Substitutions in a minibinder against a ribonuclease HI family protein

The target, a ribonuclease HI family protein from an Anaerolineae bacterium, had the sequence: MPLHFVADEVEGRADYTIIFDGGSQGNPGPGYGSYALVRERDGKRRLVRLDFGRQMTNNEAEYEALIAGLQGLIERIEAAGRSPGDFTVEVRGDSALVMHQVEGTWKAKDDRMRLLRNRVRELLARFKAHRLVLQGREETVGALGH

The starting minibinder, of 79 residues, had the sequence: QEEEDEADAERMARELMRKLGLSGRFGQSFVAPMPQHPEYRRLVRELAERRGIEDEDSEEMQEILARVISAVFALIEAQ

Here is the predicted structure of the unmutated complex.
Amino acid sequence: MPLHFVADEVEGRADYTIIFDGGSQGNPGPGYGSYALVRERDGKRRLVRLDFGRQMTNNEAEYEALIAGLQGLIERIEAAGRSPGDFTVEVRGDSALVMHQVEGTWKAKDDRMRLLRNRVRELLARFKAHRLVLQGREETVGALGH
Amino acid sequence: QEEEDEADAERMARELMRKLGLSGRFGQSFVAPMPQHPEYRRLVRELAERRGIEDEDSEEMQEILARVISAVFALIEAQ
Repeated sequence: MPLHFVADEVEGRADYTIIFDGGSQGNPGPGYGSYALVRERDGKRRLVRLDFGRQMTNNEAEYEALIAGLQGLIERIEAAGRSPGDFTVEVRGDSALVMHQVEGTWKAKDDRMRLLRNRVRELLARFKAHRLVLQGREETVGALGH
Repeated sequence: QEEEDEADAERMARELMRKLGLSGRFGQSFVAPMPQHPEYRRLVRELAERRGIEDEDSEEMQEILARVISAVFALIEAQ
């Protein structure tokens, strides 16, 4: 099972990097998360904290944080008059479940997970190419300022 | 059950570290074709059998395997 999914069209450094993390207070419990957007050409970084305002599982919160990060990046690209199809994106995080389900090496059998996975795939498909990188928790929280 | 999941994940992570030589090599990210490795597949099957999990693709199995992967990263970082 490859844990570093190299999209064939992303060679070297991607144009943007998204780092995401999500969780809940309890499982299920109030959902929260954060993401960072990194523009790789100059290293400019934007950190966003998220309060999902509802009960969810830890895995749902991980998915929702990633969705928010992807949507936020697309919105910024479009606000600048460009298309996400002009750019490559790298996604980093410590959720093995999200990364493997999105990549397809683990099946999303639960209806809620399948809907979230499909939404992530739809958003990723907006970009020229993407790369998913599974990393450890310490690296992820460090990147998000936790 | 969560105590069982964590104990199983720790045990499997330590065996993967030993059998696959994962020390130090995967500092920033875990990059390996682990699912095709015979040791990984054997350990997954053994875990499923011990826990009575008939569907290795179930969310229950995935949550345990996610704990295994997290434990591997933590063990690498502790070196």

The binder's fourth helix lay against target Ala96 and Trp106 and the stretch from Leu134 to Gly136, while the preceding loop met target Lys107 and Lys109. No experimental measurements were made, so all structures and binding effects are computational predictions. Each mutant was built on the best design so far, the incumbent, and compared with it. Below, residues spelled out in full belong to the binder, and three-letter names denote the target's.

The first mutant changed glutamine 28 to leucine in a loop and valine 31 to tyrosine in the second helix, neither previously in steady contact with the target. It was predicted to keep roughly the incumbent's affinity and was not retained. In a shifted pose, the leucine's backbone hydrogen-bonded to His4, and the tyrosine packed against His4 and Leu134 and hydrogen-bonded to His100, without evident net benefit.

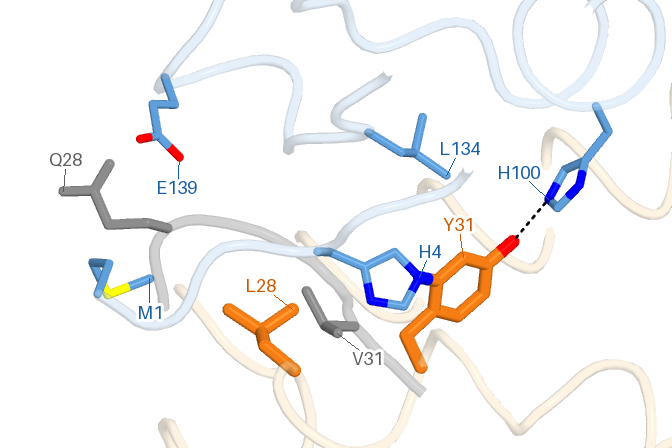
Valine 31 to tyrosine and glutamine 28 to leucine near His4, His100 and Leu134, with old side chains gray, new ones orange and target residues blue. Throughout, dashed lines are the polar contacts of just the one model drawn; the discussion ignores those that don't recur across predictions.

The next changed methionine 34 to tyrosine and proline 35 to phenylalanine, both lacking stable contacts, with alanine 66 to arginine and isoleucine 69 to leucine, both resting on Trp106, the isoleucine also on Ala96. The complex was predicted to bind far less tightly than the incumbent's. No reliable pose emerged; arginine may have been too bulky for alanine's place.

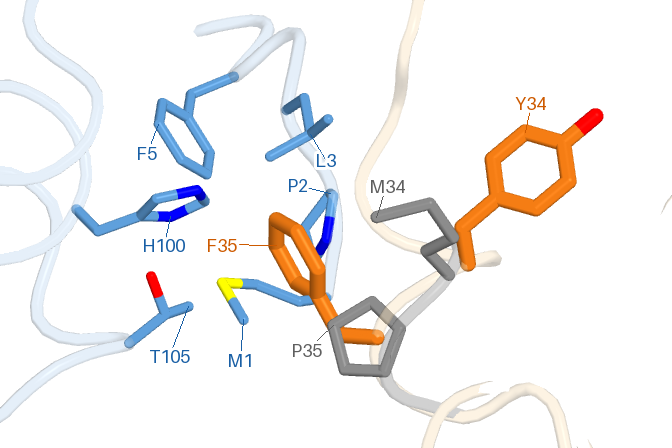
Proline 35 to phenylalanine and methionine 34 to tyrosine, overlaid on the earlier pose near Phe5 and His100.

Glutamine 28 to glutamate and tyrosine 40 to arginine, away from steady contact, were combined with glutamate 59 to aspartate and glutamate 77 to aspartate, near Asp110 and Glu138 respectively. This mutant was judged likely to bind much less avidly. Its placement was uncertain, and shortening the acids would have removed neither like-charge pairing.

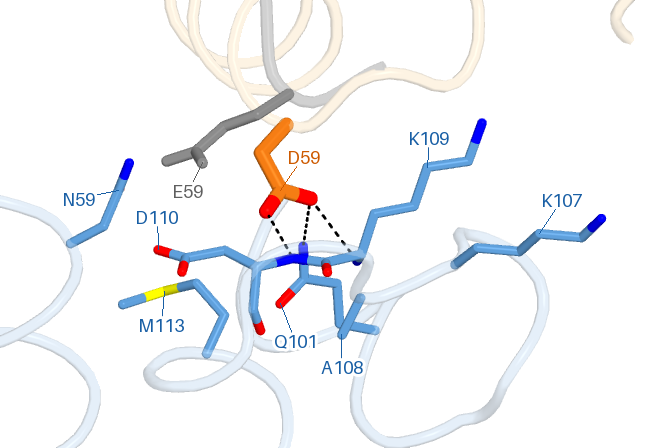
Glutamate 59 to aspartate near Asn59, Lys109 and Asp110.

Alanine 32 to glutamate altered a residue grazing the target's N-terminus, and aspartate 57 to phenylalanine a loop residue salt-bridged to Lys107. Versus the incumbent, the pair was predicted to bind worse. Neither new residue held a contact, and losing the charge pair plausibly contributed.

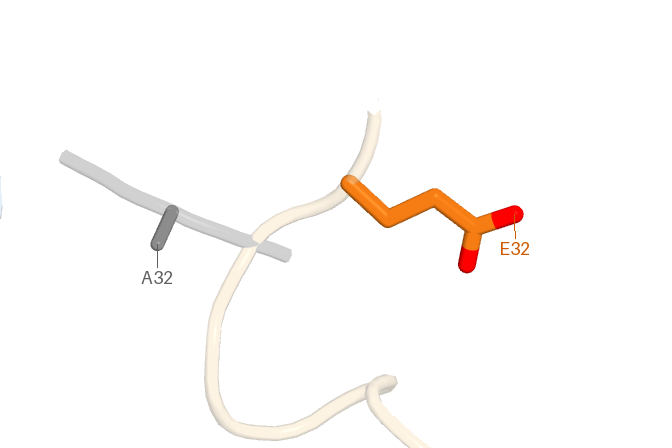
Alanine 32 to glutamate, with the old binder overlaid on the new pose and no target residue close enough to draw.

Aspartate 55 to glutamate lengthened the partner of Lys109, while glutamate 59 to aspartate shortened the acid near Asp110. Affinity was estimated to be lower than the incumbent's. The bridge survived, and aspartate 59 hydrogen-bonded to the Asp110 backbone but remained beside its charge. Aspartate 57 gained a bridge to Lys109 and stopped packing on Lys107, so the loop's fit may depend on side-chain length.

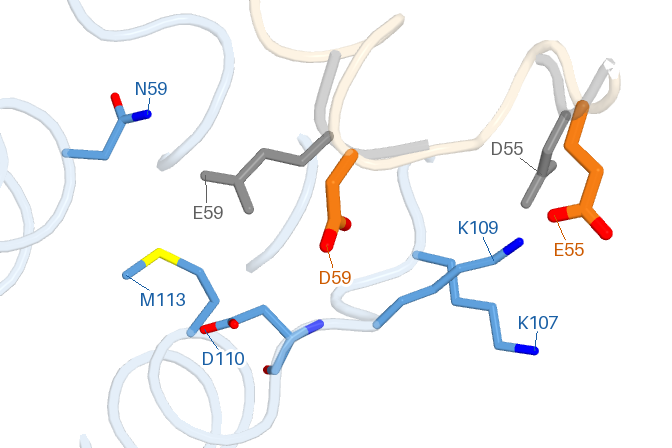
Glutamate 59 to aspartate and aspartate 55 to glutamate near Lys107, Lys109 and Asp110.

Valine 31 to isoleucine and proline 33 to isoleucine, at positions without lasting contacts, accompanied glutamate 59 to glutamine, near Asp110, and glutamate 63 to arginine, at a hydrogen bond to Asn59. This form was expected to grip the target far less tightly. Without a dependable pose, the cause remained unresolved.

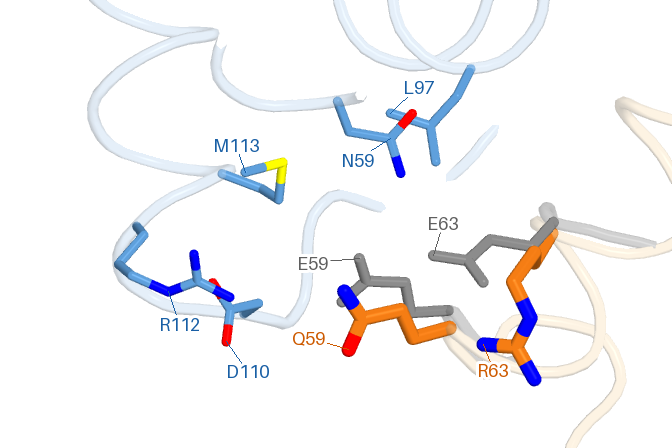
Glutamate 59 to glutamine and glutamate 63 to arginine, overlaid on the earlier pose near Asn59 and Asp110.

Phenylalanine 26 to leucine and glycine 27 to proline, in a loop not engaging the target, were joined by isoleucine 69 to tyrosine, on Ala96 and Trp106, and glutamate 77 to arginine, beside Glu138. The mutant was predicted to gain affinity and became the incumbent, carrying all four substitutions forward. Tyrosine kept the old packing, reached Leu134 and His100, and hydrogen-bonded to the latter. Arginine formed salt bridges with Glu138 and Glu139, and leucine 26 and valine 31 met Leu3. Fuller packing and the change from repulsion to attraction probably helped, although no substitution was tested alone.

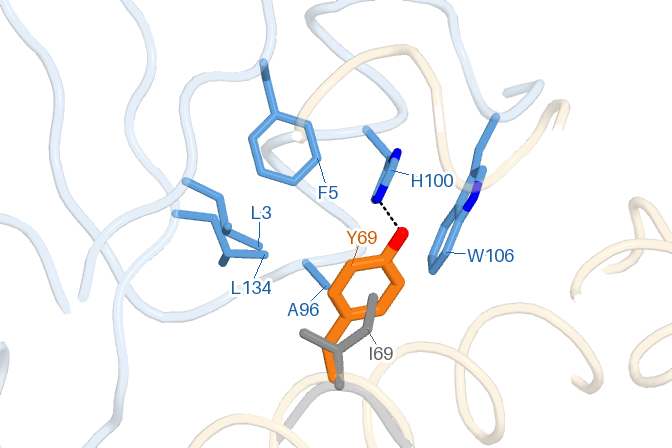
Isoleucine 69 to tyrosine among Ala96, His100, Trp106 and Leu134.

Proline 35 to glutamate changed a residue now brushing His100, and alanine 48 to arginine a third-helix residue without target contacts. The complex was predicted to bind more tightly, and this mutant became the incumbent with both substitutions. Glutamate packed against His100 and hydrogen-bonded to Trp106, as suits a carboxylate beside an indole NH. Since the arginine engaged nothing on the target, glutamate was the likelier contributor.

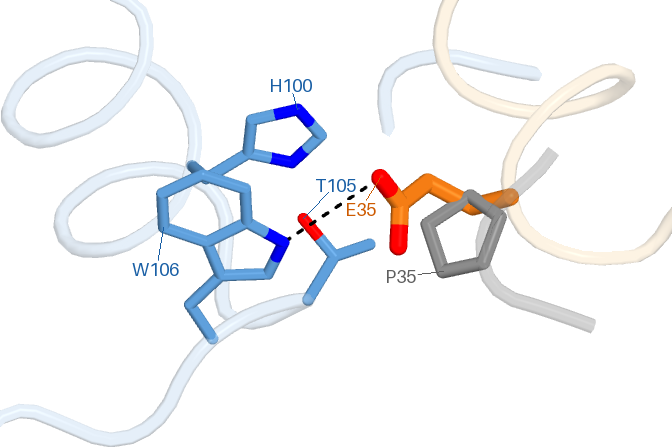
Proline 35 to glutamate beside His100 and Trp106.

The following mutant changed serine 29 to threonine, out of steady contact; alanine 32 to valine, on Val6; aspartate 57 to serine, on Lys107 and Lys109; and glutamate 63 to isoleucine, at the Asn59 hydrogen bond. It appeared likely to bind far less avidly. Serine still met both lysines, but valine left Val6, isoleucine only skimmed Asn59, and glutamate 35 traded its Trp106 hydrogen bond for one to His100. The loss was possibly cumulative.

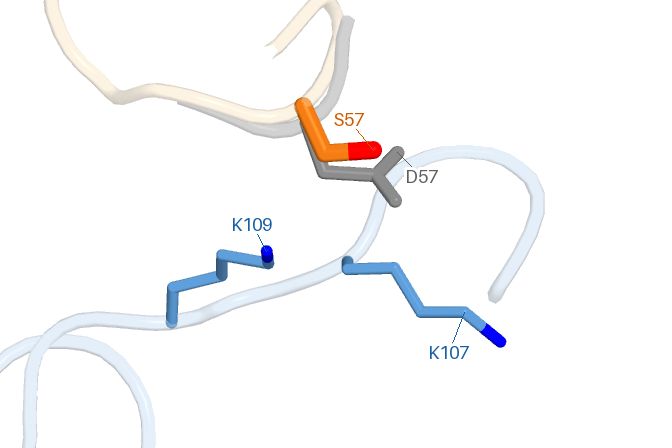
Aspartate 57 to serine beside Lys107 and Lys109.

Glutamine 28 to isoleucine and isoleucine 53 to aspartate altered two loop residues without stable target contacts. Versus the incumbent, predicted binding was much worse. Isoleucine 28 packed against Met99, His100, Glu103 and Leu132, pairing backbones with the last. However, the pose shifted, tyrosine 69 lost its His100 hydrogen bond and valine 31 left Phe5, which suggested that the new contacts came at the expense of established ones.

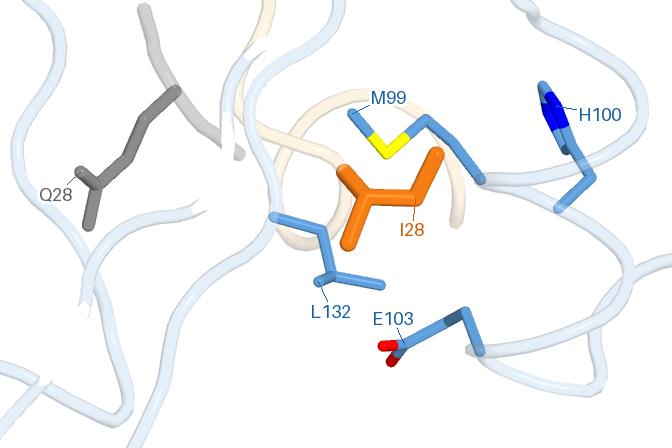
Glutamine 28 to isoleucine near Met99, His100, Glu103 and Leu132, with the old binder overlaid on the new pose.

Glutamine 28 to isoleucine was then paired with isoleucine 64 to phenylalanine, a fourth-helix position also clear of the target. The estimated affinity fell below the incumbent's. Phenylalanine made no contact, while isoleucine 28 found the same patch, again with a shifted pose and the same losses, pointing to the shared substitution.

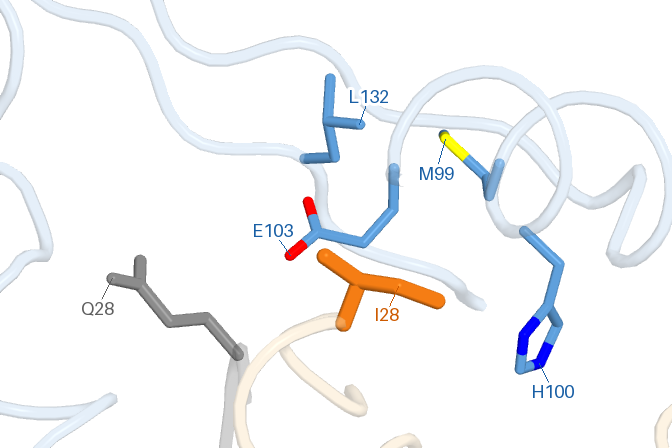
Glutamine 28 to isoleucine near Met99, His100 and Leu132, with the old binder overlaid on the new pose.

Another mutant changed glutamate 35 to glutamine, at His100 and Trp106; glutamine 62 to leucine, which had lain on Trp106 and hydrogen-bonded to Gln101 and the Lys107 backbone; glutamate 63 to glycine, at Asn59; and phenylalanine 73 to tyrosine, on Leu134 to Gly136. Its predicted grip was far weaker. No trustworthy pose was found, perhaps because leucine and glycine cannot make side-chain hydrogen bonds and glycine destabilizes helices.

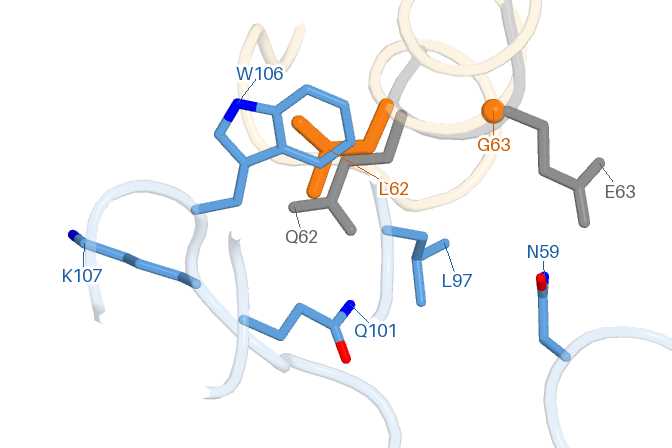
Glutamine 62 to leucine and glutamate 63 to glycine, overlaid on the earlier pose near Asn59, Gln101 and Trp106.

Glutamine 28 to isoleucine was also combined with leucine 47 to histidine in the third helix, neither original residue holding a target contact. The mutant was predicted to lose much affinity. Isoleucine again reached Leu132 in a displaced pose, valine 31 left Phe5, and aspartate 57 stopped packing on Lys109. The histidine touched no target residue but may have disturbed the binder's own packing.

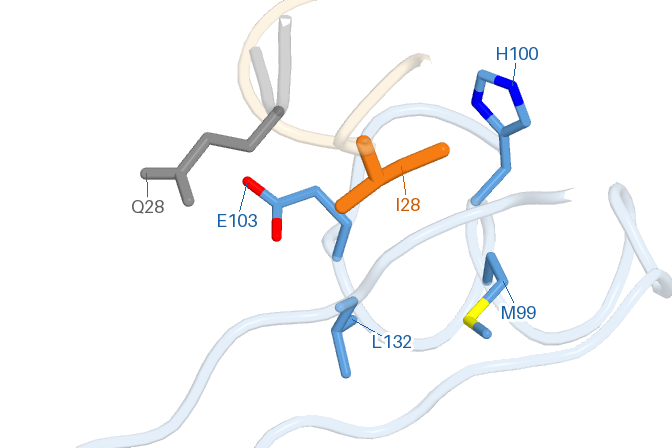
Glutamine 28 to isoleucine near Met99, Glu103 and Leu132, with the old binder overlaid on the new pose.

Glutamine 28 to glutamate, at the unengaged loop position, accompanied phenylalanine 73 to tyrosine, on Leu134, Gln135 and Gly136. The modelled complex bound far less tightly. Tyrosine preserved that packing and added a hydrogen bond to the Leu134 backbone, while glutamate stayed free of the target, so the contacts did not explain the result.

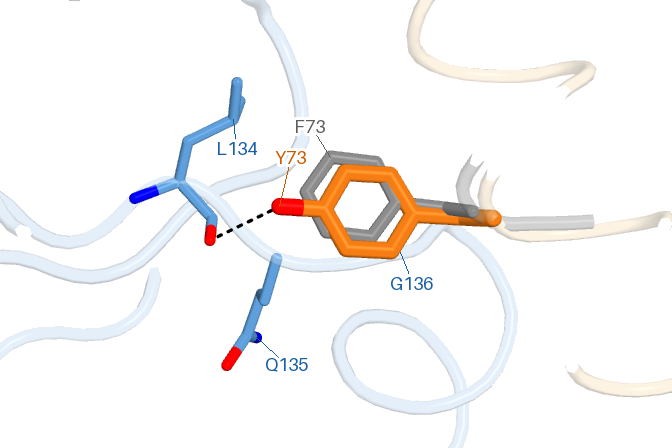
Phenylalanine 73 to tyrosine against Leu134, Gln135 and Gly136.

Glutamate 35 to leucine and tyrosine 69 to glutamate replaced two residues that both engaged His100 and Trp106. The mutant was expected to bind much less avidly. Leucine merely grazed His100. Glutamate 69 kept Ala96 and the His100 hydrogen bond but lost Trp106 and Leu134, suggesting that this bond could not stand in for an aromatic ring.

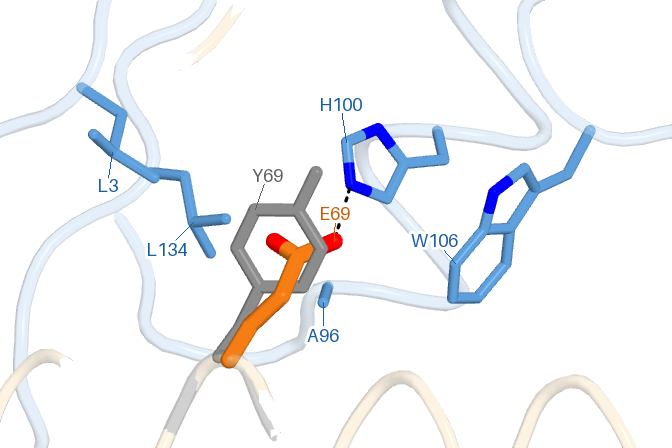
Tyrosine 69 to glutamate among Ala96, His100, Trp106 and Leu134.

Glutamine 28 to glutamate, phenylalanine 30 to serine, isoleucine 53 to threonine and isoleucine 64 to phenylalanine all involved positions without steady target contacts. Versus the incumbent, the combination was computed to bind worse. Serine just reached Glu103, glutamate 35 packed on Trp106 and valine 31 left Phe5. These small changes offered no clear explanation.

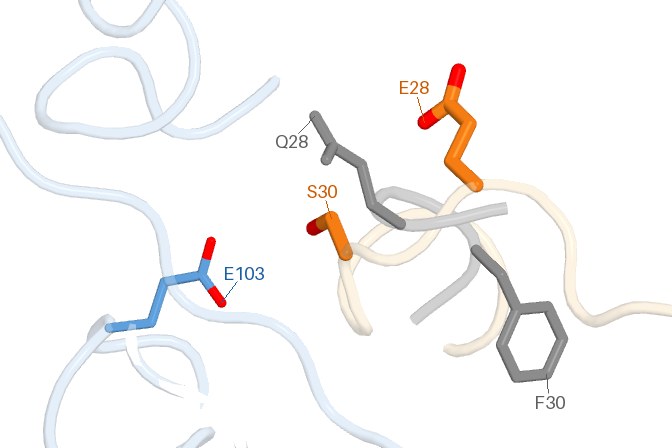
Glutamine 28 to glutamate and phenylalanine 30 to serine near Glu103, with the old binder overlaid on the new pose.

Aspartate 57 to glutamate, at Lys107 and Lys109, came with glutamine 62 to lysine and leucine 65 to lysine, both on Trp106, and arginine 77 to leucine, at Glu138 and Glu139. Affinity was estimated to be far lower. The mutant could not be placed with confidence; it plausibly suffered from added positive charge near the target's lysines and from removal of the Glu139 salt bridge.

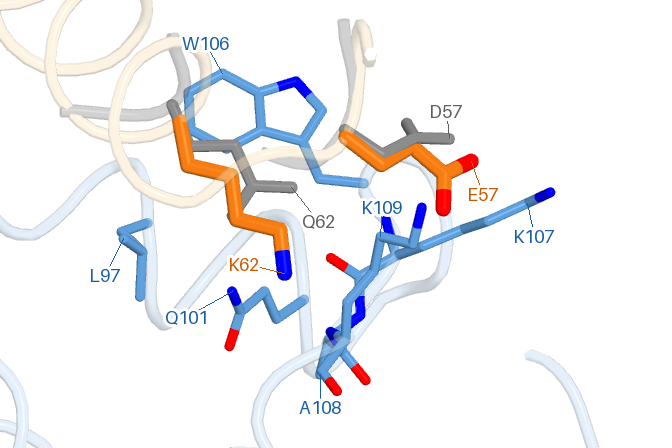
Glutamine 62 to lysine and aspartate 57 to glutamate, overlaid on the earlier pose near Trp106, Lys107 and Lys109.

Glutamate 35 to proline, at His100 and Trp106, was combined with glutamate 59 to lysine, marginally touching Asn59; leucine 65 to isoleucine, on Trp106; and arginine 77 to tryptophan, at Glu138 and Glu139. This form was predicted to grip much less tightly. In an altered pose, isoleucine kept Trp106 and tryptophan lay on Glu138, but proline and lysine made no lasting contact. Losing the Trp106 hydrogen bond and the salt bridge probably contributed.

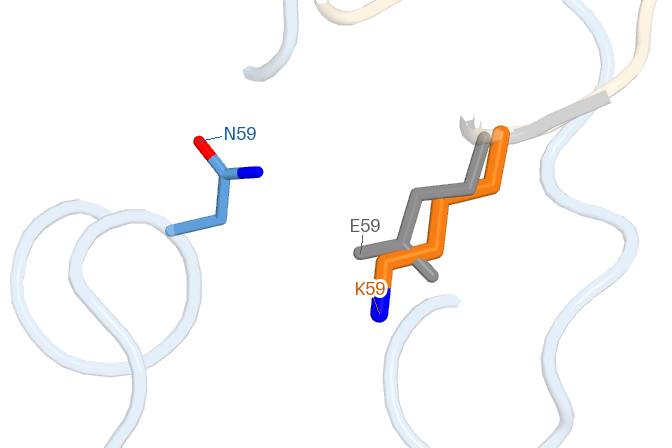
Glutamate 59 to lysine near Asn59.

The best design overall therefore carried leucine 26, proline 27, glutamate 35, arginine 48, tyrosine 69 and arginine 77. It had a confidently modelled interface and was predicted to bind far better than the starting design. Its sequence was: QEEEDEADAERMARELMRKLGLSGRLPQSFVAPMEQHPEYRRLVRELRERRGIEDEDSEEMQEILARVYSAVFALIRAQ

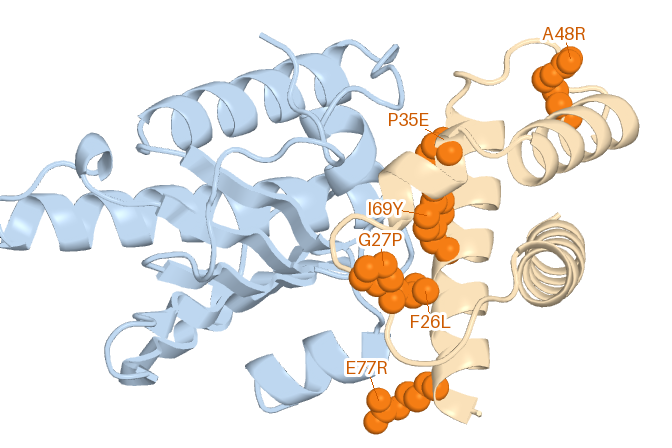
The final complex, with the target pale blue, the binder pale orange and side chains differing from the start as orange spheres.

The predictions favored a binder that surrounded His100 and Trp106, with a hydrogen-bonding aromatic at position 69, glutamate at 35, and leucine 65 and alanine 66 left in place. Around this center they favored phenylalanine 73 against Leu134 to Gly136, polar glutamine 62 and glutamate 63 toward Gln101 and Asn59, and valine 31 and alanine 32 against Phe5 and Val6. Charges were best matched at both ends, with aspartates 55 and 57 facing Lys107 and Lys109, and arginine 77 facing Glu138 and Glu139. They disfavored removing these polar partners, placing charges at 65, 66 or 69, and introducing isoleucine at 28, whose added contacts always came with a shifted pose. Because every mutant combined substitutions, each preference for a single position remained an inference.